# A nanobody against a cyanobacterial CENP-V/GFA domain protein

The surface this nanobody covers on its target, a CENP-V/GFA domain-containing protein from Cyanobacteriota, combines an acidic stretch near the N-terminus, aromatic side chains on the strands and the loop-like C-terminal tail. The structures and outcomes here are model-based predictions, untested by experiment.

Target: MSEQKIEHKGSCFCGQISYQVLGEPFWVGHCHCTNCQRFTGSAFLSGALFEKSNFTLLSGEPTKFKSSDWGERGFCSRCGSQLIYEDTRLPDYIAINLGNLDEPNDFSPQMHIWTSSKRQWVHLNDGLPEYPKDPPMEVPA

Starting nanobody: EVQLVESGGGVVQPGGSLRLSCVASRIIIGFYLMAWYRQTPGNQRDWLATISVQDRTHYADSVKGRFTVSRDNAKNTVYLQMNSLRPEDTALYYCRDKFYNYWGQGTLVTVSS

Structure prediction before any mutation:
């Protein structure tokens, strides 16, 4: 019997780009890296990682920008909303921004990553784990 | 290597209970979407339960209300509490890391009178 997957929908500010993701994210967190800061124009980015096979564009197409050797960011060219992130190191996955969801509270961030570049004027008091860079995905052999 | 090791299987009478454990090594289990599956001979593995990174739980209809998935991050372990067991629950039970797609080797549960 196949796992049933709950739908979650999101869109850009102007609505011309909309999407759905199915099921549970593989990661939910806050990223303080400088690319996330620059892309959003903000202190950090809050996002969730899904399998690409569970992500579907419902309308429109994001404009893509290659932001690093391995990262590509999608946004709405009409309204500027930042929507998605794809990473060549995780080719089967896509990240969405929590703020673009119809129900942003469906997912709660579980950690802060890239705190090595967190801005000094950001004061964290949520008790979540902090990692200077990416969290470990595997223990070295 | 990354390993998932299931344990806690055994022989139990109908109506009984078992608690399965899945201990992970070389990965931090709290970072991953984890699931339980079971398999009878000649069939595909059937999904039973998922626990999200936020500890939200989801169940197949066949086990809802009888099985409970949970995890203990301090022990790097995922559990499946199985209550009100029936003969049709007889199977090889697997845990799975859905991000890297690692599978355990399975633990056998036999429910017979």
């Amino acid at each position: 019997m196949s796992e049933q997957k709950i739908e979650h929908k999101g869109s850009c500010f102007c609505g011309q780009i909309s999407y759905q993701v199915l099921g549970e994210p593989f990661w939910v967190g806050h990223c303080h890296c400088t690319n996330c800061q620059r892309f959003t124009g903000s202190a950090f980015l809050s996002g969730a990682l899904f399998e690409k096979s569970n992500f579907t564009l419902l309308s429109g197409e994001p404009t893509k920008f290659k932001s690093s050797d391995w990262g590509e960011r999608g946004f709405c060219s009409r309204c500027g909303s930042q929507l998605i992130y794809e990473d060549t190191r995780l080719p089967d996955y896509i990240a969405i921004n929590l703020g673009n969801l119809d129900e942003p509270n469906d997912f709660s961030p579980q950690m802060h990553i890239w705190t090595s570049s967190k801005r000094q004027w950001v004061h964290l008091n949520d008790g979540l784990p902090e990692y200077p860079k990416d969290p470990p995905m595997e223990v070295p052999a | 290597e990354v390993q998932l090791v299931e344990s806690g299987g055994g022989v139990v009478q109908p109506g009984g209970s078992l608690r399965l454990s899945c201990v992970a090594s070389r990965i931090i289990i709290g970072f991953y979407l984890m699931a339980w599956y079971r398999q009878t001979p000649g069939n595909q593995r059937d999904w039973l339960a998922t626990i999200s990174v936020q500890d939200r739980t989801h169940y197949a209809d066949s086990v809802k209300g009888r099985f409970t998935v949970s995890r203990d991050n301090a022990k790097n372990t995922v559990y499946l509490q199985m209550n009100s067991l029936r003969p049709e629950d007889t199977a090889l039970y697997y845990c799975r890391d859905k991000f890297y797609n690692y599978w355990g080797q399975g633990t056998l549960v036999t429910v017979s009178s």

Numbering is sequential along each chain and follows no antibody scheme. At the start, CDR1 lies along target P136 to A141 and also reaches M111, Y131 and F26. CDR2 faces target E3, E24 and D106 to Q110, while CDR3 meets E3, F26, Y93 and M137. Each variant is made from, and compared with, the best design so far, which I call the reference.

## Around target M137 and E24

Once Y32I is made in CDR1, the predicted interaction is preserved at about the reference level. The tyrosine packs against target M137 and hydrogen bonds to its backbone, whereas isoleucine only grazes it. New contacts may compensate: binder F31 reaches M137, and binder V53 meets target F26 and Q110.

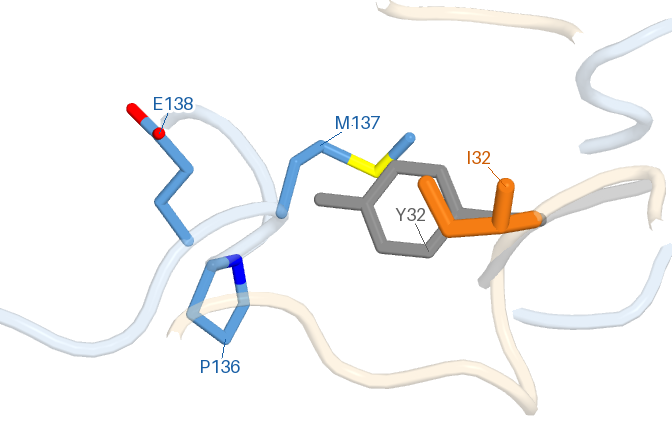
Y32I beside target P136, M137 and E138, with the old side chain in gray, the new one in orange and target residues in blue. In every panel, a dashed line is a polar contact in that particular model; a bond that most other predictions lack is treated as absent in the text.

R56T in CDR2 is expected to weaken binding. The arginine forms a salt bridge with target E24 and a hydrogen bond to the D106 backbone. Threonine is short and uncharged, so it probably cannot do either job, but the variant has no reliable modelled pose to confirm this.

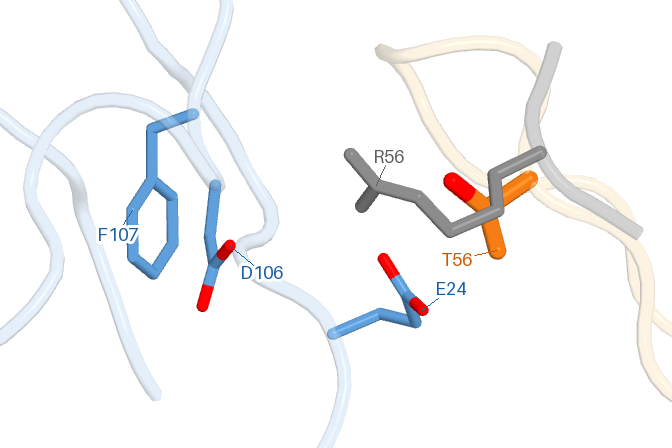
R56T with target E24, D106 and F107.

The predicted outcome of Y32H is a large gain in binding, and this variant becomes the reference. Histidine keeps the tyrosine's packing and backbone hydrogen bond at target M137, and binder V53 settles against target F26. That new contact also appears with Y32I, so it hardly explains the gain. The smaller ring may simply fit better.

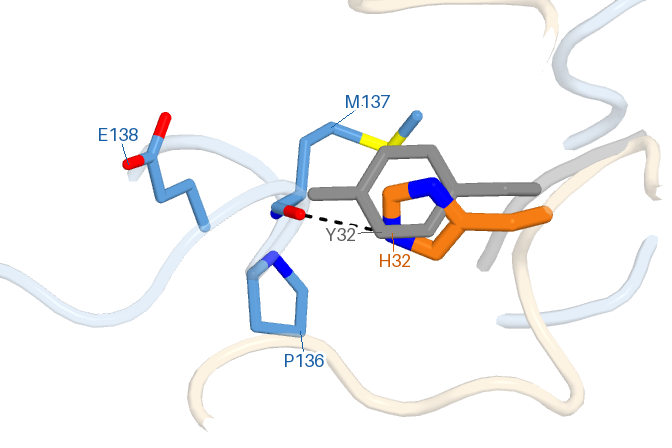
Y32H with target P136, M137 and E138.

Summary for L33F in CDR1: a neutral change in predicted binding. Phenylalanine rests on target E24 and F26 just as leucine does. Binder Q54 picks up target P25 while binder T50 loses its hydrogen bond to target E3, possibly an even trade. Leucine stays.

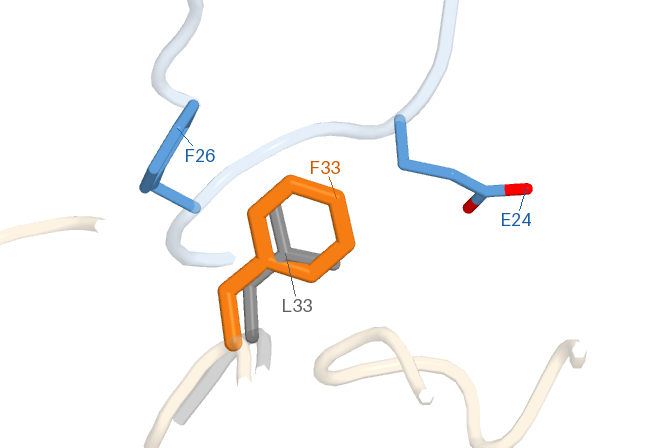
L33F with target E24 and F26.

## The M111/Y131 patch and the neighboring tail

With F31G in CDR1, the modelled interaction is undermined. The phenyl ring lies against target M111, Y131 and P136, and glycine vacates that patch, merely brushing Q110. Binder H32 also lets go of target M137. New contacts from binder Q54, F99 and Y100 apparently cannot make up the difference.

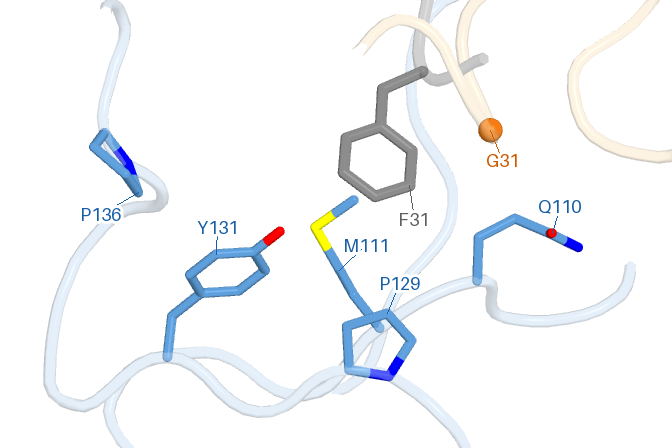
F31G with target Q110, M111, Y131 and P136.

F31T is expected to reduce binding. Threonine still touches target M111 but seems too short for Y131 and P136, and binder H32 loses its hydrogen bond to the target backbone. Binder R26 gains a salt bridge with target E138, yet F31 remains the preferred residue.

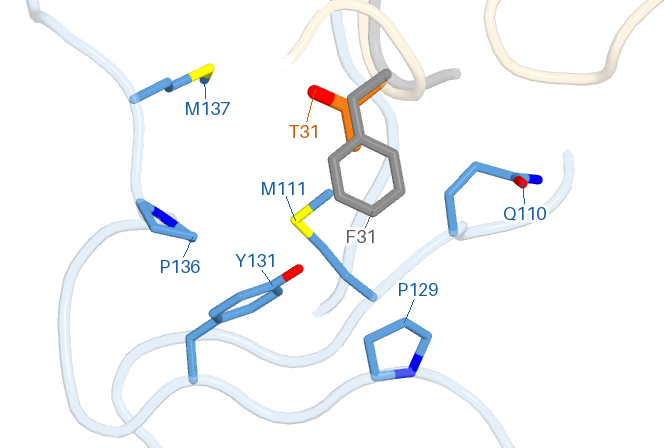
F31T with target M111, Y131, P136 and M137.

Y100I in CDR3 results in a predicted loss of binding. In the reference, the tyrosine packs against target M137 and E138, while isoleucine makes no lasting contact with the target. Being hydrophobic is apparently not enough without the ring's reach.

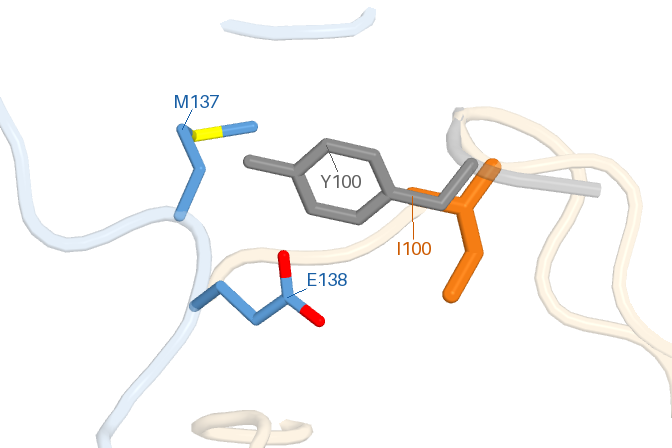
Y100I with target M137 and E138.

In summary, H32L is predicted to be neutral, so histidine stays. Leucine packs on target M137 but cannot form the side-chain hydrogen bond. Binder I28 gains a backbone hydrogen bond to M137, and binder F31 touches that residue as F99 leaves it. The histidine's bond therefore looks replaceable.

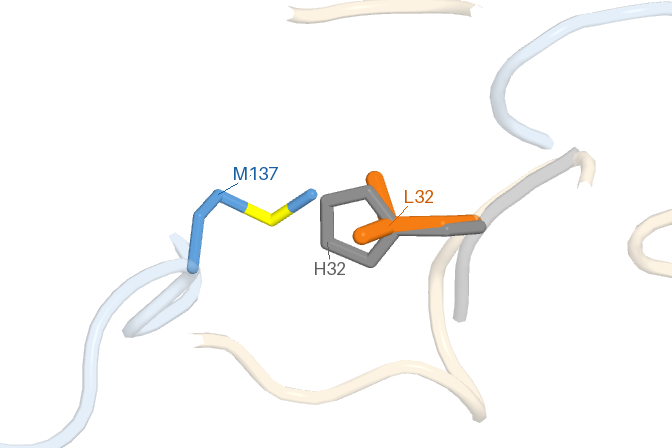
H32L with target M137.

Once F31Y is made, the predicted interaction is strengthened, and the mutation is carried forward. The ring keeps its place against target M111, Y131 and P136 and now also hydrogen bonds to Y131. The hydroxyl is the likely source of the gain, adding a polar contact at no cost in packing.

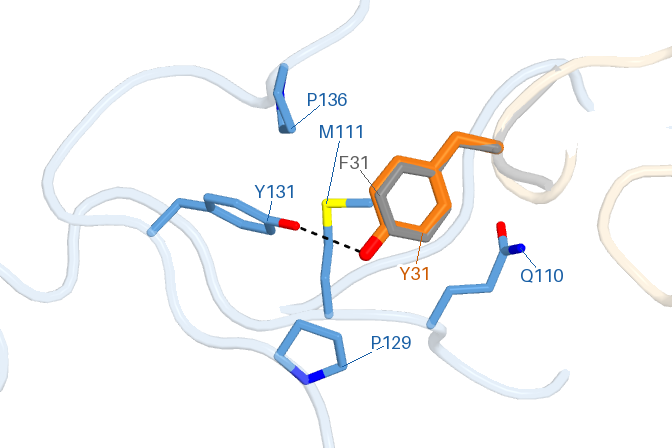
F31Y with target M111, Y131 and P136.

Y31R is expected to weaken binding sharply. Arginine still packs on target M111 and Y131 and hydrogen bonds to Y131, but it exchanges packing on P136 for a hydrogen bond to that residue's backbone. A flexible, charged chain probably suits this largely nonpolar patch much less than a ring does, even with an extra hydrogen bond.

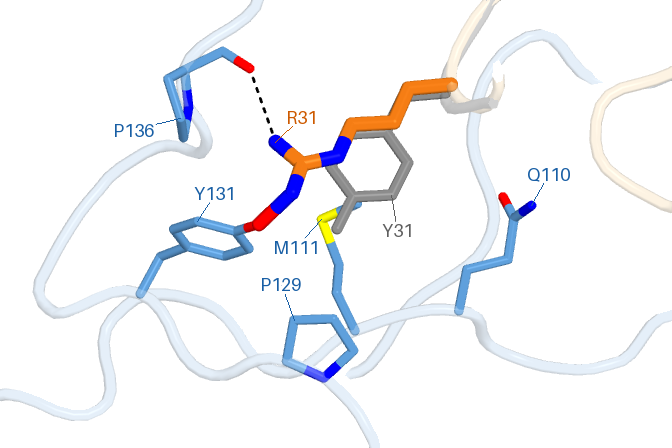
Y31R with target M111, Y131 and P136.

## Target E3, F26 and Q110

The predicted outcome of T50S in CDR2 is no real change in binding. Serine keeps the hydrogen bond to target E3, suggesting that threonine's methyl group is dispensable. Elsewhere, binder F99 gains target L90, while binder L33 and H58 lose packing on target E24 and I6, respectively. T50 is retained.

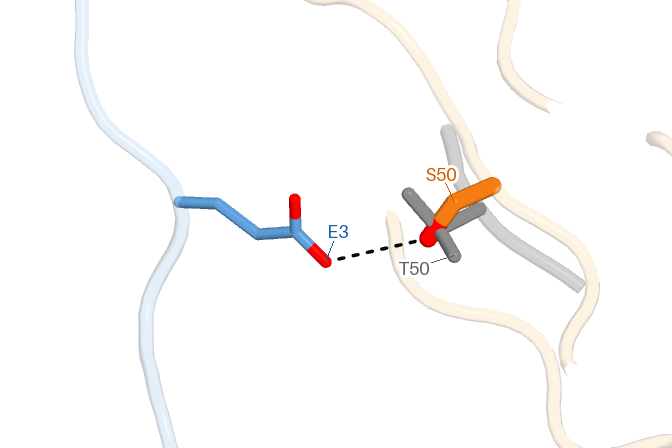
T50S with target E3.

Summary for L33I: a predicted improvement, which joins Y32H and F31Y in the reference. Isoleucine packs against the same target residues as leucine, E24 and F26, so the contacts do not explain the gain. Branching closer to the backbone may give a better fit.

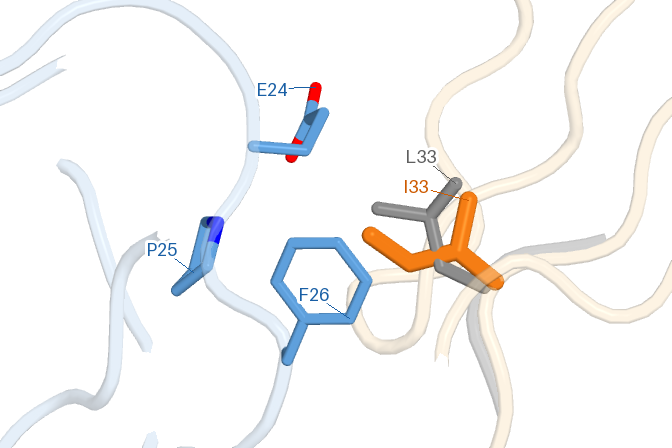
L33I with target E24, P25 and F26.

After G30L in CDR1, the modelled interaction is about the same as before. Glycine and leucine alike only skim target Q110, so the added side chain seems to have little to pack against. Glycine is kept.

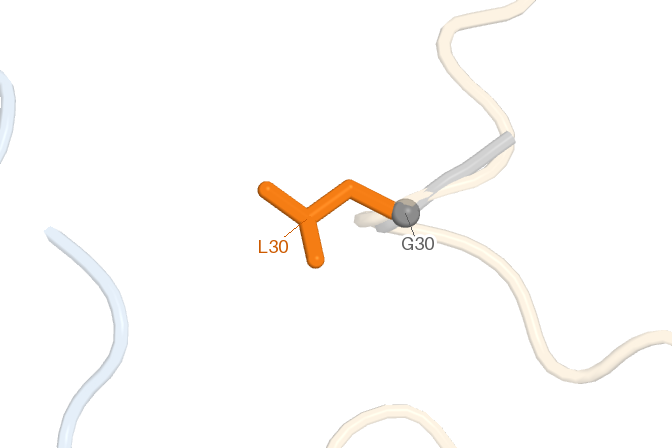
G30L, with no target residue close enough to be drawn.

## Along the tail and beside target E24

R26K in CDR1 is expected to weaken binding. Lysine preserves the positive charge and the backbone-to-backbone hydrogen bond with target V139. However, arginine's packing on target A141 disappears, as does that of binder I28 on V139. This suggests that arginine's length and flat end matter beyond its charge.

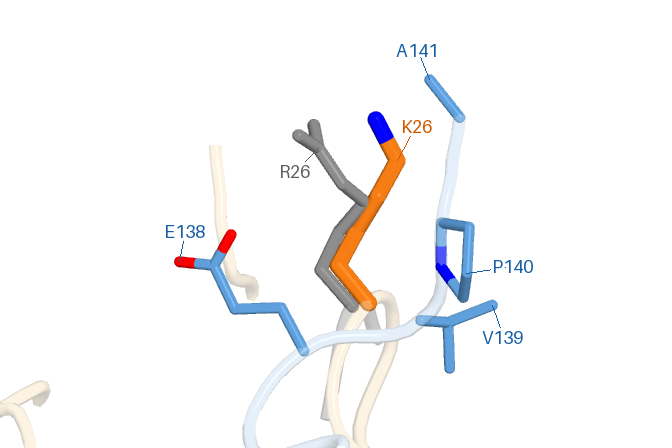
R26K with target E138, V139, P140 and A141.

The outcome of Y100V is a predicted drop in binding. Valine touches target E138 but gives up M137, and binder K98 loses its packing on target F26. Like isoleucine, it seems unable to span the surface that tyrosine covers.

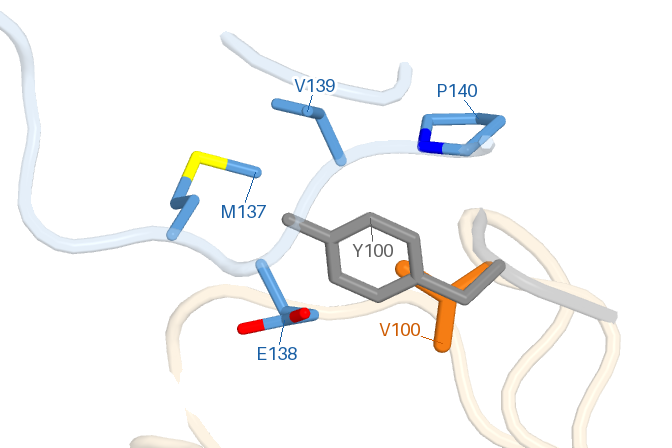
Y100V with target M137, E138, V139 and P140.

For S52G in CDR2, the prediction is a setback. Serine packs against target E24 and hydrogen bonds to it, while glycine makes only glancing contact. Binder V53 and Q54 gain packing on target P25 and V28, but the lost hydroxyl probably matters more.

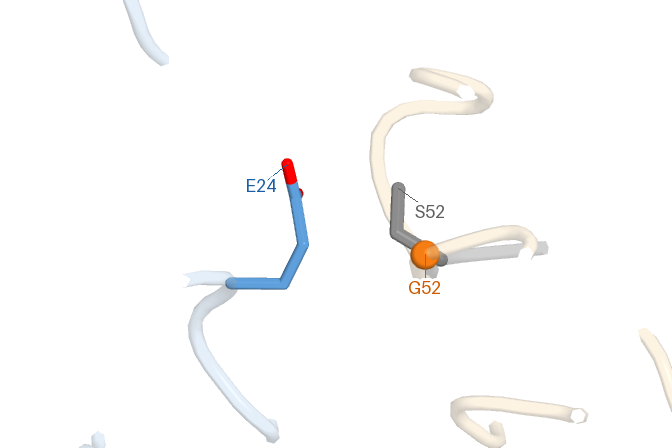
S52G with target E24.

Once Y100D is made, the predicted interaction is weakened. Aspartate scarcely reaches target M137 and no longer packs on E138. Losing the ring is the likely cause, as with the other replacements here, and a negative charge near target E138 may add repulsion.

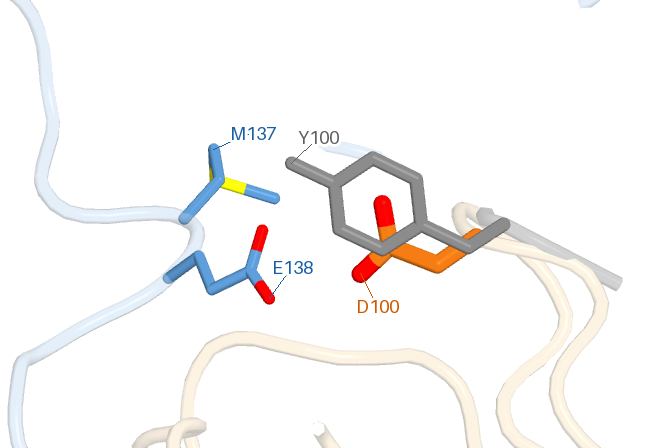
Y100D with target M137 and E138.

## What this target wants from a binder

The best design overall carries F31Y/Y32H/L33I and is predicted to bind far better than the starting nanobody, with a confidently modelled interface.

Final nanobody: EVQLVESGGGVVQPGGSLRLSCVASRIIIGYHIMAWYRQTPGNQRDWLATISVQDRTHYADSVKGRFTVSRDNAKNTVYLQMNSLRPEDTALYYCRDKFYNYWGQGTLVTVSS

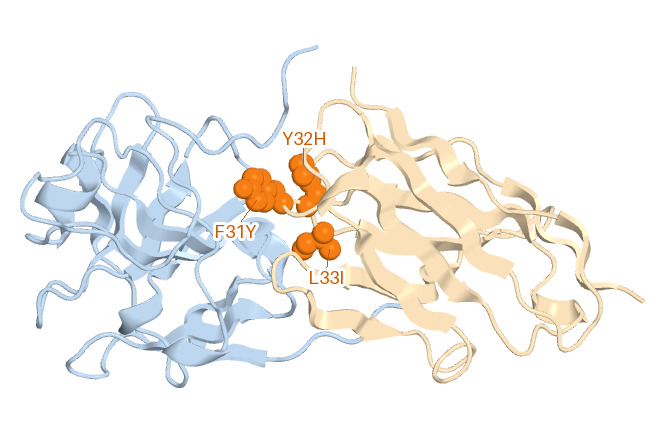
The whole final complex, with the target in pale blue, the binder in pale orange and the side chains that differ from the start as orange spheres.

The predictions favor aromatic rings against the target's C-terminal region: tyrosine at binder position 31 for target M111, Y131 and P136, and tyrosine at 100 for M137 and E138. Position 32 needs to pack on target M137, with histidine or leucine preferred to tyrosine. At 33, isoleucine does best against target E24 and F26, and at 26, arginine beats lysine along the end of the tail.

On the acidic side, the models favor polar partners: binder R56 and S52 for target E24, and threonine or serine at 50 for E3. Binder H58, K98 and F99 also contact the target, but no variant tests them. Position 30 tolerates leucine without benefit.

The changes to avoid, by these predictions, are small or positively charged residues at 31, short branched or acidic ones at 100, and removal of the groups at 52 and 56 that engage target E24.